Redesigning an antibody Fv against a LuxR C-terminal-related transcriptional regulator

The starting design is an antibody Fv that sits against a largely helical patch of a LuxR C-terminal-related transcriptional regulator from Actinomycetes, held mainly by CDR-H2 and CDR-L3. All structures and binding effects here are model predictions, and experiments might show something different.

Target sequence: MSTNSRTASLDAPALSPRERQIMIEWILSDRKSDVCGKLHIAPGTMNSHLSRIREKYDRVGRPAPTKAALLARALQDGYLDLHQL

Starting design: VH: EVQLVESGPALVKPTQTLTLTCSFSGFSLSTSIIIISWIRQPPGKALEWLALILMTGDAEYITYSSSLKTRLTISKDTSKSQVVLTMTNMDPVDTATYYCARMAKLEGDRGLVLDLWGRGTLVTVSS VL: QPVLTQPPSASGTPGQRVTISCSGSSSNIGFSGVSWYQQVPGTAPKLLIYGNNKRPSGVPDRFSGSKSATSASLAISGLQSEDEADYYCAASSKNPNDFYVFGGGTKLTVL

A model of the two together, with the target as the first chain:
Amino acid sequence: MSTNSRTASLDAPALSPRERQIMIEWILSDRKSDVCGKLHIAPGTMNSHLSRIREKYDRVGRPAPTKAALLARALQDGYLDLHQL
Amino acid sequence: EVQLVESGPALVKPTQTLTLTCSFSGFSLSTSIIIISWIRQPPGKALEWLALILMTGDAEYITYSSSLKTRLTISKDTSKSQVVLTMTNMDPVDTATYYCARMAKLEGDRGLVLDLWGRGTLVTVSS
Amino acid sequence: QPVLTQPPSASGTPGQRVTISCSGSSSNIGFSGVSWYQQVPGTAPKLLIYGNNKRPSGVPDRFSGSKSATSASLAISGLQSEDEADYYCAASSKNPNDFYVFGGGTKLTVL
Repeated sequence: MSTNSRTASLDAPALSPRERQIMIEWILSDRKSDVCGKLHIAPGTMNSHLSRIREKYDRVGRPAPTKAALLARALQDGYLDLHQL
Repeated sequence: EVQLVESGPALVKPTQTLTLTCSFSGFSLSTSIIIISWIRQPPGKALEWLALILMTGDAEYITYSSSLKTRLTISKDTSKSQVVLTMTNMDPVDTATYYCARMAKLEGDRGLVLDLWGRGTLVTVSS
Repeated sequence: QPVLTQPPSASGTPGQRVTISCSGSSSNIGFSGVSWYQQVPGTAPKLLIYGNNKRPSGVPDRFSGSKSATSASLAISGLQSEDEADYYCAASSKNPNDFYVFGGGTKLTVL
């Protein structure tokens, strides 16, 4: 009778602290170049991190192929809240 | 034209589970993010926010009002452009008009607001 | 109990200016922008003011809003008979489980 479906326990991707930082900054930015400037990284480095972040989400069955999907995952995992959008 | 339409039963018995559907159309798909809230209003009383779902093609994020979270479930069917609200253990005090509404960030503001509302559907819980 | 406090009623005569107050806390109005919703009897609410003082397209400029600390005000100038409606203030809250909160509503009567 109780249908109070809470978010099921979600398998956590094995993101490094740096990967989480890049993910969050990318979600909150309009352009990758702004993230690169803020975090002092090259564009190739950022793209490599984003690719690995997506791979790690894929491995746990929680695909994040787009920035919008990454946003949903960050909200699920508590890395962001709706007010930061 | 952008529209939201609620559907569901007009009458439920106490203890039954209410299921409401919000059908949405005419939205721009270029953003790939849709946020729908459910709100209710007992006759002659104030609006009460119930829950929201943020949807993408691959994932969703859901949060519920703290007072009702044990009774509420939201799900989505993106292929049908629908959101479904389920509320368990209905009681006569839950008699209300139920609305679905889009939350959006509007130009010049960073906050989310309810910029588009469905017409609402009255659900009466019999005594 | 509604989270934000509004007077239950307000009134005015055509052509006059009416204000409707809304009182909240640091966790809602003091944290986020205030929005206002108009509900004509028998209809769904519609967005009237967002971001404290901004009007969506189609809302006449005789509707204005303001915010000070944890309080907000809606002003309606040049009052018209069609402005007779219920008015709700709203804000998002710091608490993600109670993300959006409404006032109790104000029934505006045009005399």

Binder residues carry HC for the heavy chain or LC for the light chain, and unlabelled residues belong to the target. Numbering runs sequentially along each chain, not by an antibody scheme.

In CDR-H2, HC Thr56 rests on Ala68 and Ala69, HC Asp58 on Pro65, HC Leu52 on Leu82, and HC Tyr61 on Leu75 and Leu82. The backbone of HC Glu60 hydrogen bonds to Gln76. HC Ile33 in CDR-H1 covers Ala68 and Leu71, and framework HC Tyr64 meets Arg6. The light chain surrounds His83: LC Phe31 in CDR-L1 lies against it, while in CDR-L3, LC Ser92 and the LC Ser93 backbone hydrogen bond to it and LC Phe99 spans it and Leu82. Each round makes swaps in the parent, the best design so far, and is judged against it.

Round one makes HC Glu60Gly, and predicted binding is reduced. The backbone hydrogen bond to Gln76 disappears, and the pose moves. HC Asp58 trades Pro65 for a salt bridge with Arg73 and HC Leu54 reaches Ala72, but LC Ser92 loses its bond to His83. Glycine has the same backbone atoms as glutamate, so the likely problem is flexibility: the loop may no longer hold them in place.

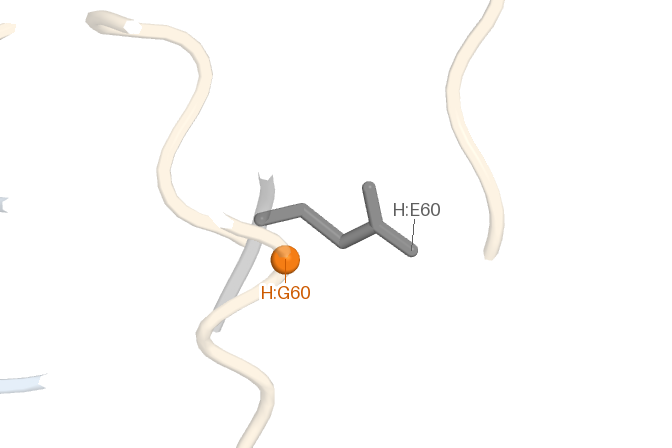
HC Glu60Gly, with the old binder laid onto the new pose, the old side chain gray and the new residue orange; target residues, blue in these close-ups, are too distant to be drawn here. These views use one predicted model apiece and draw its polar contacts as dashes; the description keeps to bonds found in a majority of the models.

Round two, HC Ala59Gly + LC Phe31Tyr + LC Phe99Val, underperforms in silico. LC Tyr31 still lies against His83, but the smaller LC Val99 leaves it and only grazes Leu82. HC Gly59 gives up faint contacts with Arg73 and Gln76. In the shifted pose, HC Tyr61 loses Leu82 and the LC Ser92 bond breaks. Thinner packing is a plausible cause, though no single swap can be blamed.

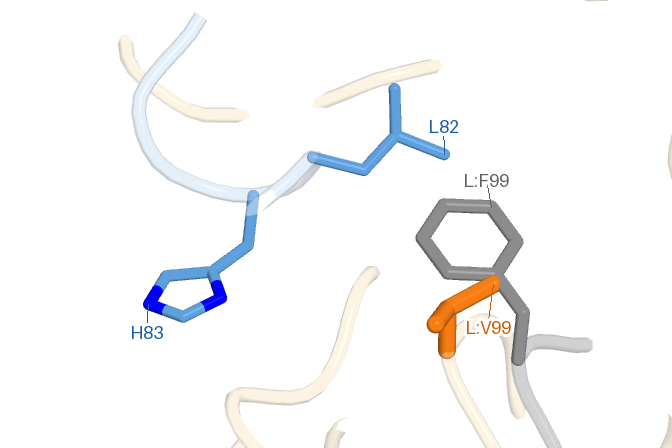
LC Phe99Val beside Leu82 and His83.

With HC Tyr61His in round three, the modelled interface deteriorates. Histidine keeps Leu75 but not Leu82, and the LC Ser92 bond is lost again, although HC Leu54 gains Leu75. A smaller, more polar ring is probably a poor partner for these leucines.

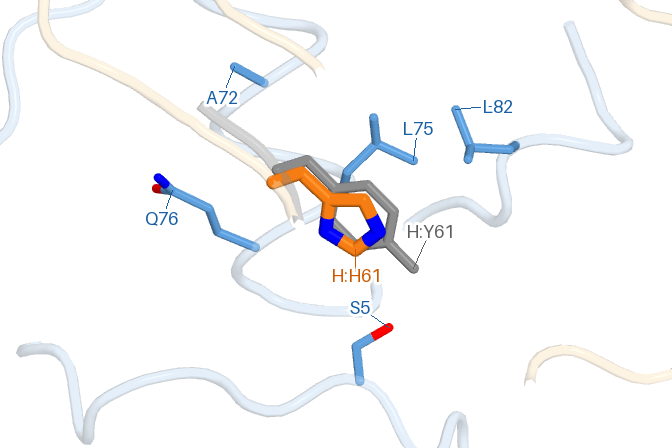
HC Tyr61His with Ala72, Leu75, Gln76 and Leu82.

Round four combines HC Asp58Leu + HC Tyr61Leu + HC Arg110His, and predicted affinity decreases sharply. The old residues met Pro65, the leucine pair and, faintly from CDR-H3, Leu85. The variant cannot be placed reliably, so there are no new contacts to explain the loss.

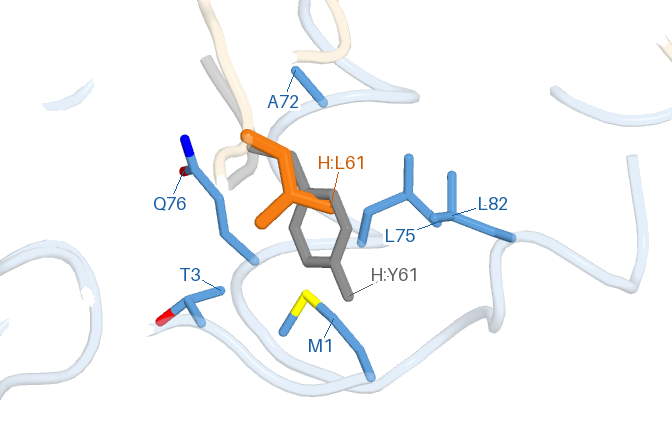
HC Tyr61Leu with Ala72, Leu75, Gln76 and Leu82.

After HC Glu60Asp + HC Lys105Arg + LC Lys94Asp in round five, predicted binding is essentially unchanged. HC Asp60 keeps the Gln76 bond and adds contact with Thr3. In CDR-H3, where lysine only brushed Leu85, HC Arg105 lies against it and hydrogen bonds to the backbones of His83 and Leu85. LC Asp94 in CDR-L3, like the lysine before it, hardly reaches His83. Extra contacts need not bring a net gain, and the parent stays.

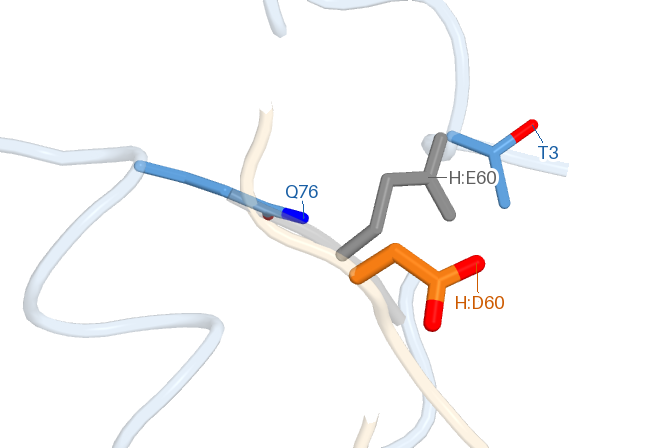
HC Glu60Asp with Thr3 and Gln76.

Round six introduces HC Thr56Phe + HC Lys105Ile + HC Arg110Tyr and underperforms badly in silico. No dependable pose emerges. Threonine sat close against Ala68 and Ala69, where a phenyl ring may not fit, but the CDR-H3 swaps also remove positive charges near Leu85, the target's C-terminal residue. Either could matter.

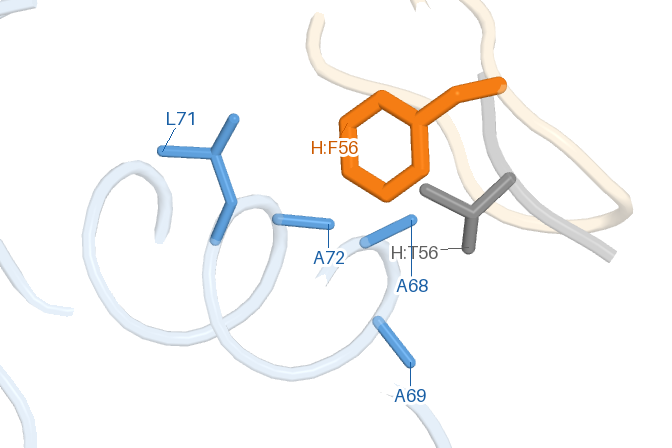
HC Thr56Phe with Ala68, Ala69, Leu71 and Ala72.

In round seven, HC Leu52Trp + HC Arg110Trp + LC Phe99Met, predicted binding is greatly reduced. Both residues flanking Leu82 change at once, and bulky tryptophans arrive there and near Leu85. Crowding is conceivable, but the placement is too uncertain to tell.

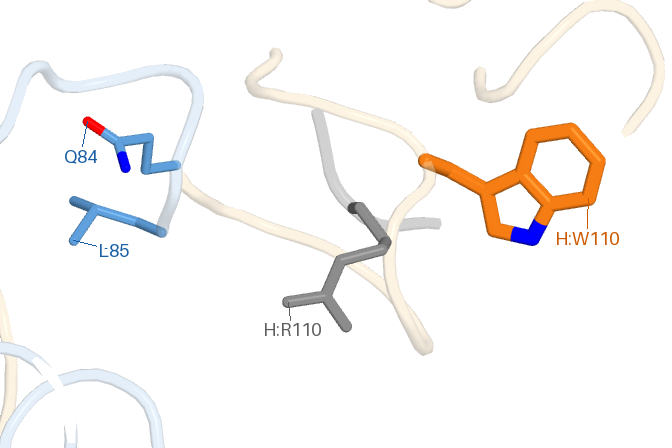
HC Arg110Trp with Gln84 and Leu85, the variant laid onto the earlier design's pose.

Round eight pairs HC Thr56Val + HC Tyr61Leu, and predicted affinity decreases. Valine resembles threonine in shape but lacks its hydroxyl, and it sits on Ala68 and Ala72 instead of Ala68 and Ala69. HC Leu61 only skims Ser5, Leu75 and Leu82. As the binder shifts, HC Asp58 again exchanges Pro65 for Arg73, and the LC Ser92 bond goes.

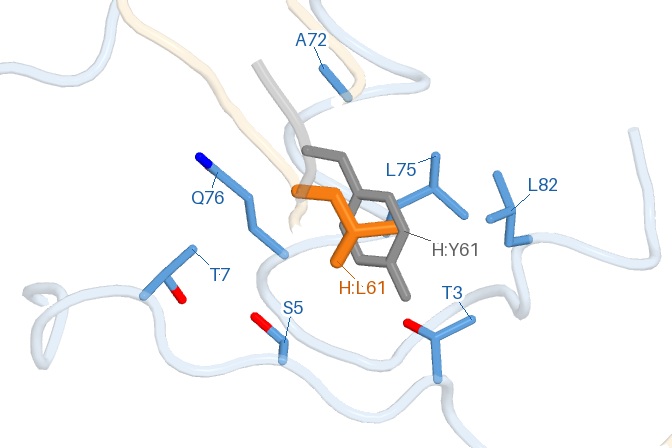
HC Tyr61Leu with Ser5, Ala72, Leu75, Gln76 and Leu82.

Round nine makes HC Tyr61Leu alone, leaving predicted binding about the same. Leucine touches Leu75 and Leu82 only lightly, and the rearranged pose loses the Pro65 contact, the Gln76 bond and the LC Ser92 bond. In return, HC Thr56 meets Leu71 and hydrogen bonds to the Ala68 backbone, while HC Lys105 bonds to the Leu28 backbone. This points to HC Thr56Val as the costly swap in round eight, perhaps because valine cannot offer that compensating hydroxyl. Leucine's nonpolar character may explain why it fares better than histidine. The parent keeps tyrosine.

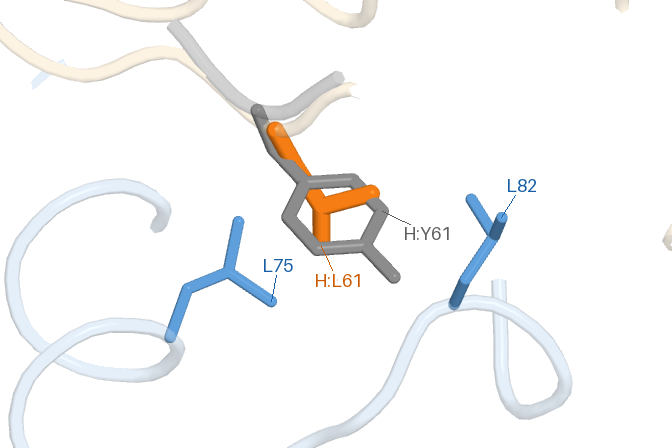
HC Tyr61Leu with Leu75 and Leu82, the old binder laid onto the new pose.

With HC Asp58Glu in round ten, the modelled interface improves. Glutamate keeps both the negative charge and the contact with Pro65, and HC Leu54 now reaches Leu75. The extra methylene may let CDR-H2 settle more comfortably, though such a small change in contacts does not fully explain the gain. This design becomes the parent.

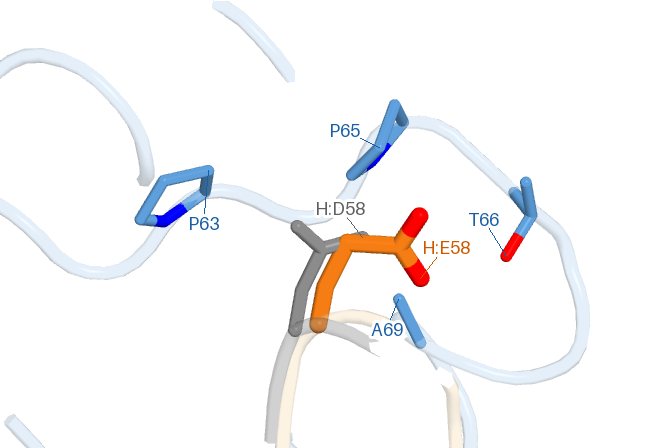
HC Asp58Glu with Pro63, Pro65, Thr66 and Ala69.

Round eleven adds HC Ala59Val + LC Phe99Pro and outperforms the parent in silico. Where alanine met Arg73, valine covers Ala72 as well, a sensible use of a small branched side chain on a shallow helix surface. LC Pro99 keeps Leu82 but releases His83, which LC Lys94 now lies against. HC Leu54 moves from Leu75 to Ala72, HC Glu58 leaves Pro65, and the LC Ser92 bond is lost, so that bond is evidently dispensable. Proline may also stiffen CDR-L3, but the swaps share the credit, and both carry forward.

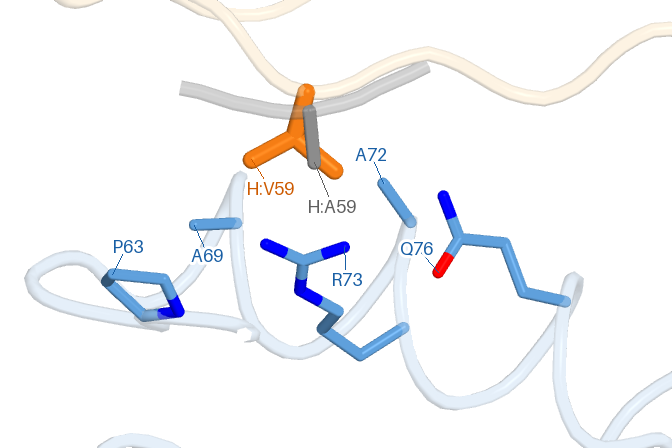
HC Ala59Val with Ala69, Ala72, Arg73 and Gln76.

Predicted affinity increases with HC Ile33Pro + HC Glu60Asp + LC Phe31Ile in round twelve. HC Pro33 only brushes Ala68 and Leu71, whereas isoleucine sat firmly on Ala68. HC Asp60 preserves the Gln76 bond, and LC Ile31 takes over the contact with His83. Meanwhile HC Thr56 and HC Val59 both gain Ala69. The smaller side chains may let CDR-H2 seat more closely, although their individual effects are unresolved. All three enter the parent.

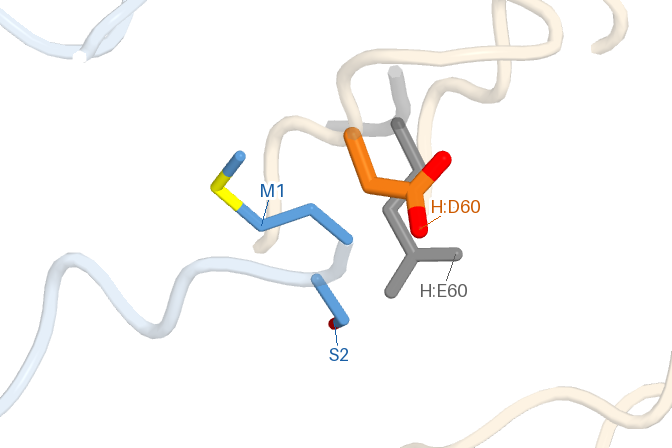
HC Glu60Asp with Met1 and Ser2.

Round thirteen brings HC Leu52Lys + HC Leu54Val + LC Pro99Ser, and the modelled interface deteriorates severely. No trustworthy pose remains. The old residues gave nonpolar cover to Leu82 and Ala72. Putting a charge and a hydroxyl beside Leu82 while shortening the side chain over Ala72 plausibly undoes that cover.

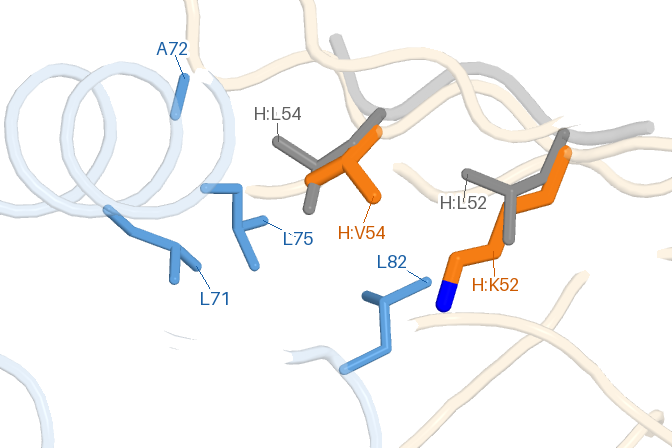
HC Leu54Val and HC Leu52Lys with Leu71, Ala72, Leu75 and Leu82, the variant laid onto the earlier design's pose.

For round fourteen, HC Ile34Val + LC Ser92Ile + LC Lys94Ser, predicted binding is much reduced. HC position 34, in CDR-H1, has no lasting target contact with either residue. LC Ile92 extends serine's contact with His83 to Leu82 and Leu85, and LC Ser94 replaces packing against His83 with a backbone hydrogen bond. The pose changes: HC Thr56 leaves Ala68 and Ala69 to bond with Gln76, HC Val59 loses Ala69, and HC Pro33 moves onto Ala69 and Ala72. Local gains seem to come at the expense of CDR-H2's fit.

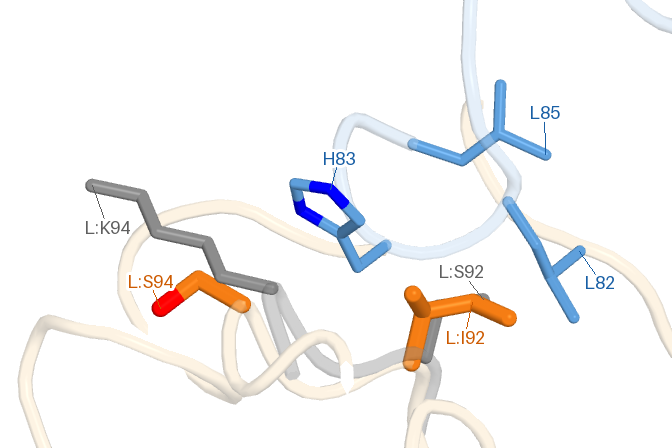
LC Ser92Ile and LC Lys94Ser with Leu82, His83 and Leu85, the old binder laid onto the new pose.

Round fifteen makes LC Asp98Asn, and predicted affinity holds about level. Neither residue at this CDR-L3 position stays in touch with the target, which may be why removing the charge matters little. The swap is not kept.

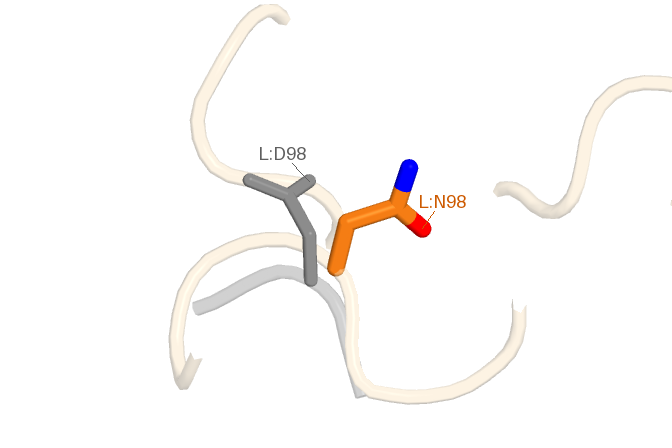
LC Asp98Asn, with no target residue near enough to be drawn.

Round sixteen, LC Ser92Ile on its own, underperforms in silico. Isoleucine adds Leu85 to the His83 contact, but the heavy chain rearranges just as in round fourteen. This swap is therefore enough to displace CDR-H2, probably through its bulk. The larger loss in that round presumably involves one or both of the accompanying swaps.

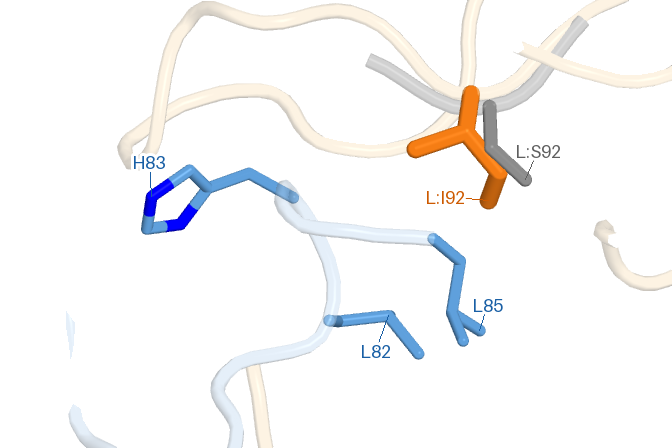
LC Ser92Ile with Leu82, His83 and Leu85, the old binder laid onto the new pose.

The best design comes from round twelve and carries HC Ile33Pro + HC Asp58Glu + HC Ala59Val + HC Glu60Asp + LC Phe31Ile + LC Phe99Pro. Its predicted binding is greatly improved over the start, and its interface is modelled with confidence.

Final design: VH: EVQLVESGPALVKPTQTLTLTCSFSGFSLSTSPIIISWIRQPPGKALEWLALILMTGEVDYITYSSSLKTRLTISKDTSKSQVVLTMTNMDPVDTATYYCARMAKLEGDRGLVLDLWGRGTLVTVSS VL: QPVLTQPPSASGTPGQRVTISCSGSSSNIGISGVSWYQQVPGTAPKLLIYGNNKRPSGVPDRFSGSKSATSASLAISGLQSEDEADYYCAASSKNPNDPYVFGGGTKLTVL

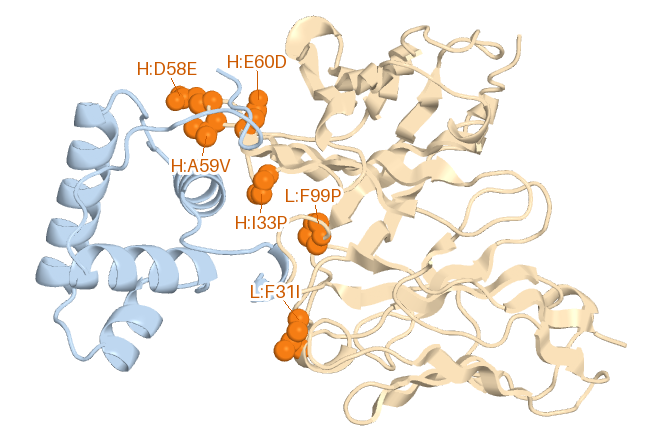
The whole final complex, with the target pale blue, the binder pale orange and the side chains that differ from the start as orange spheres.

The predictions favor a binder that lays compact CDR-H2 side chains along the target's helix: HC Thr56 on Ala68 and Ala69, HC Val59 on Ala69, Ala72 and Arg73, and HC Leu54 on Ala72. Glutamate is preferred over aspartate at HC position 58, which meets Pro65 in the final model. HC position 60 accepts either acid, with its backbone bonding to Gln76. Leu75 and Leu82 favor hydrophobic cover, supplied by HC Tyr61, HC Leu52 and LC Pro99. Around His83, LC Ile31 and LC Lys94 provide packing, and serine suits LC position 92 better than isoleucine. At the edges, framework HC Tyr64, HC Lys69 and HC Leu72 meet Arg6, and HC Gly111 makes a backbone hydrogen bond with Leu85.

The predictions argue against glycine at HC position 60, histidine at HC position 61 and added bulk at LC position 92. More tentatively, since these come from combined swaps, they disfavor replacing HC Thr56, HC Leu52 or HC Arg110. Above all, they favor keeping CDR-H2 seated on the helix over collecting extra contacts at the target's C-terminus.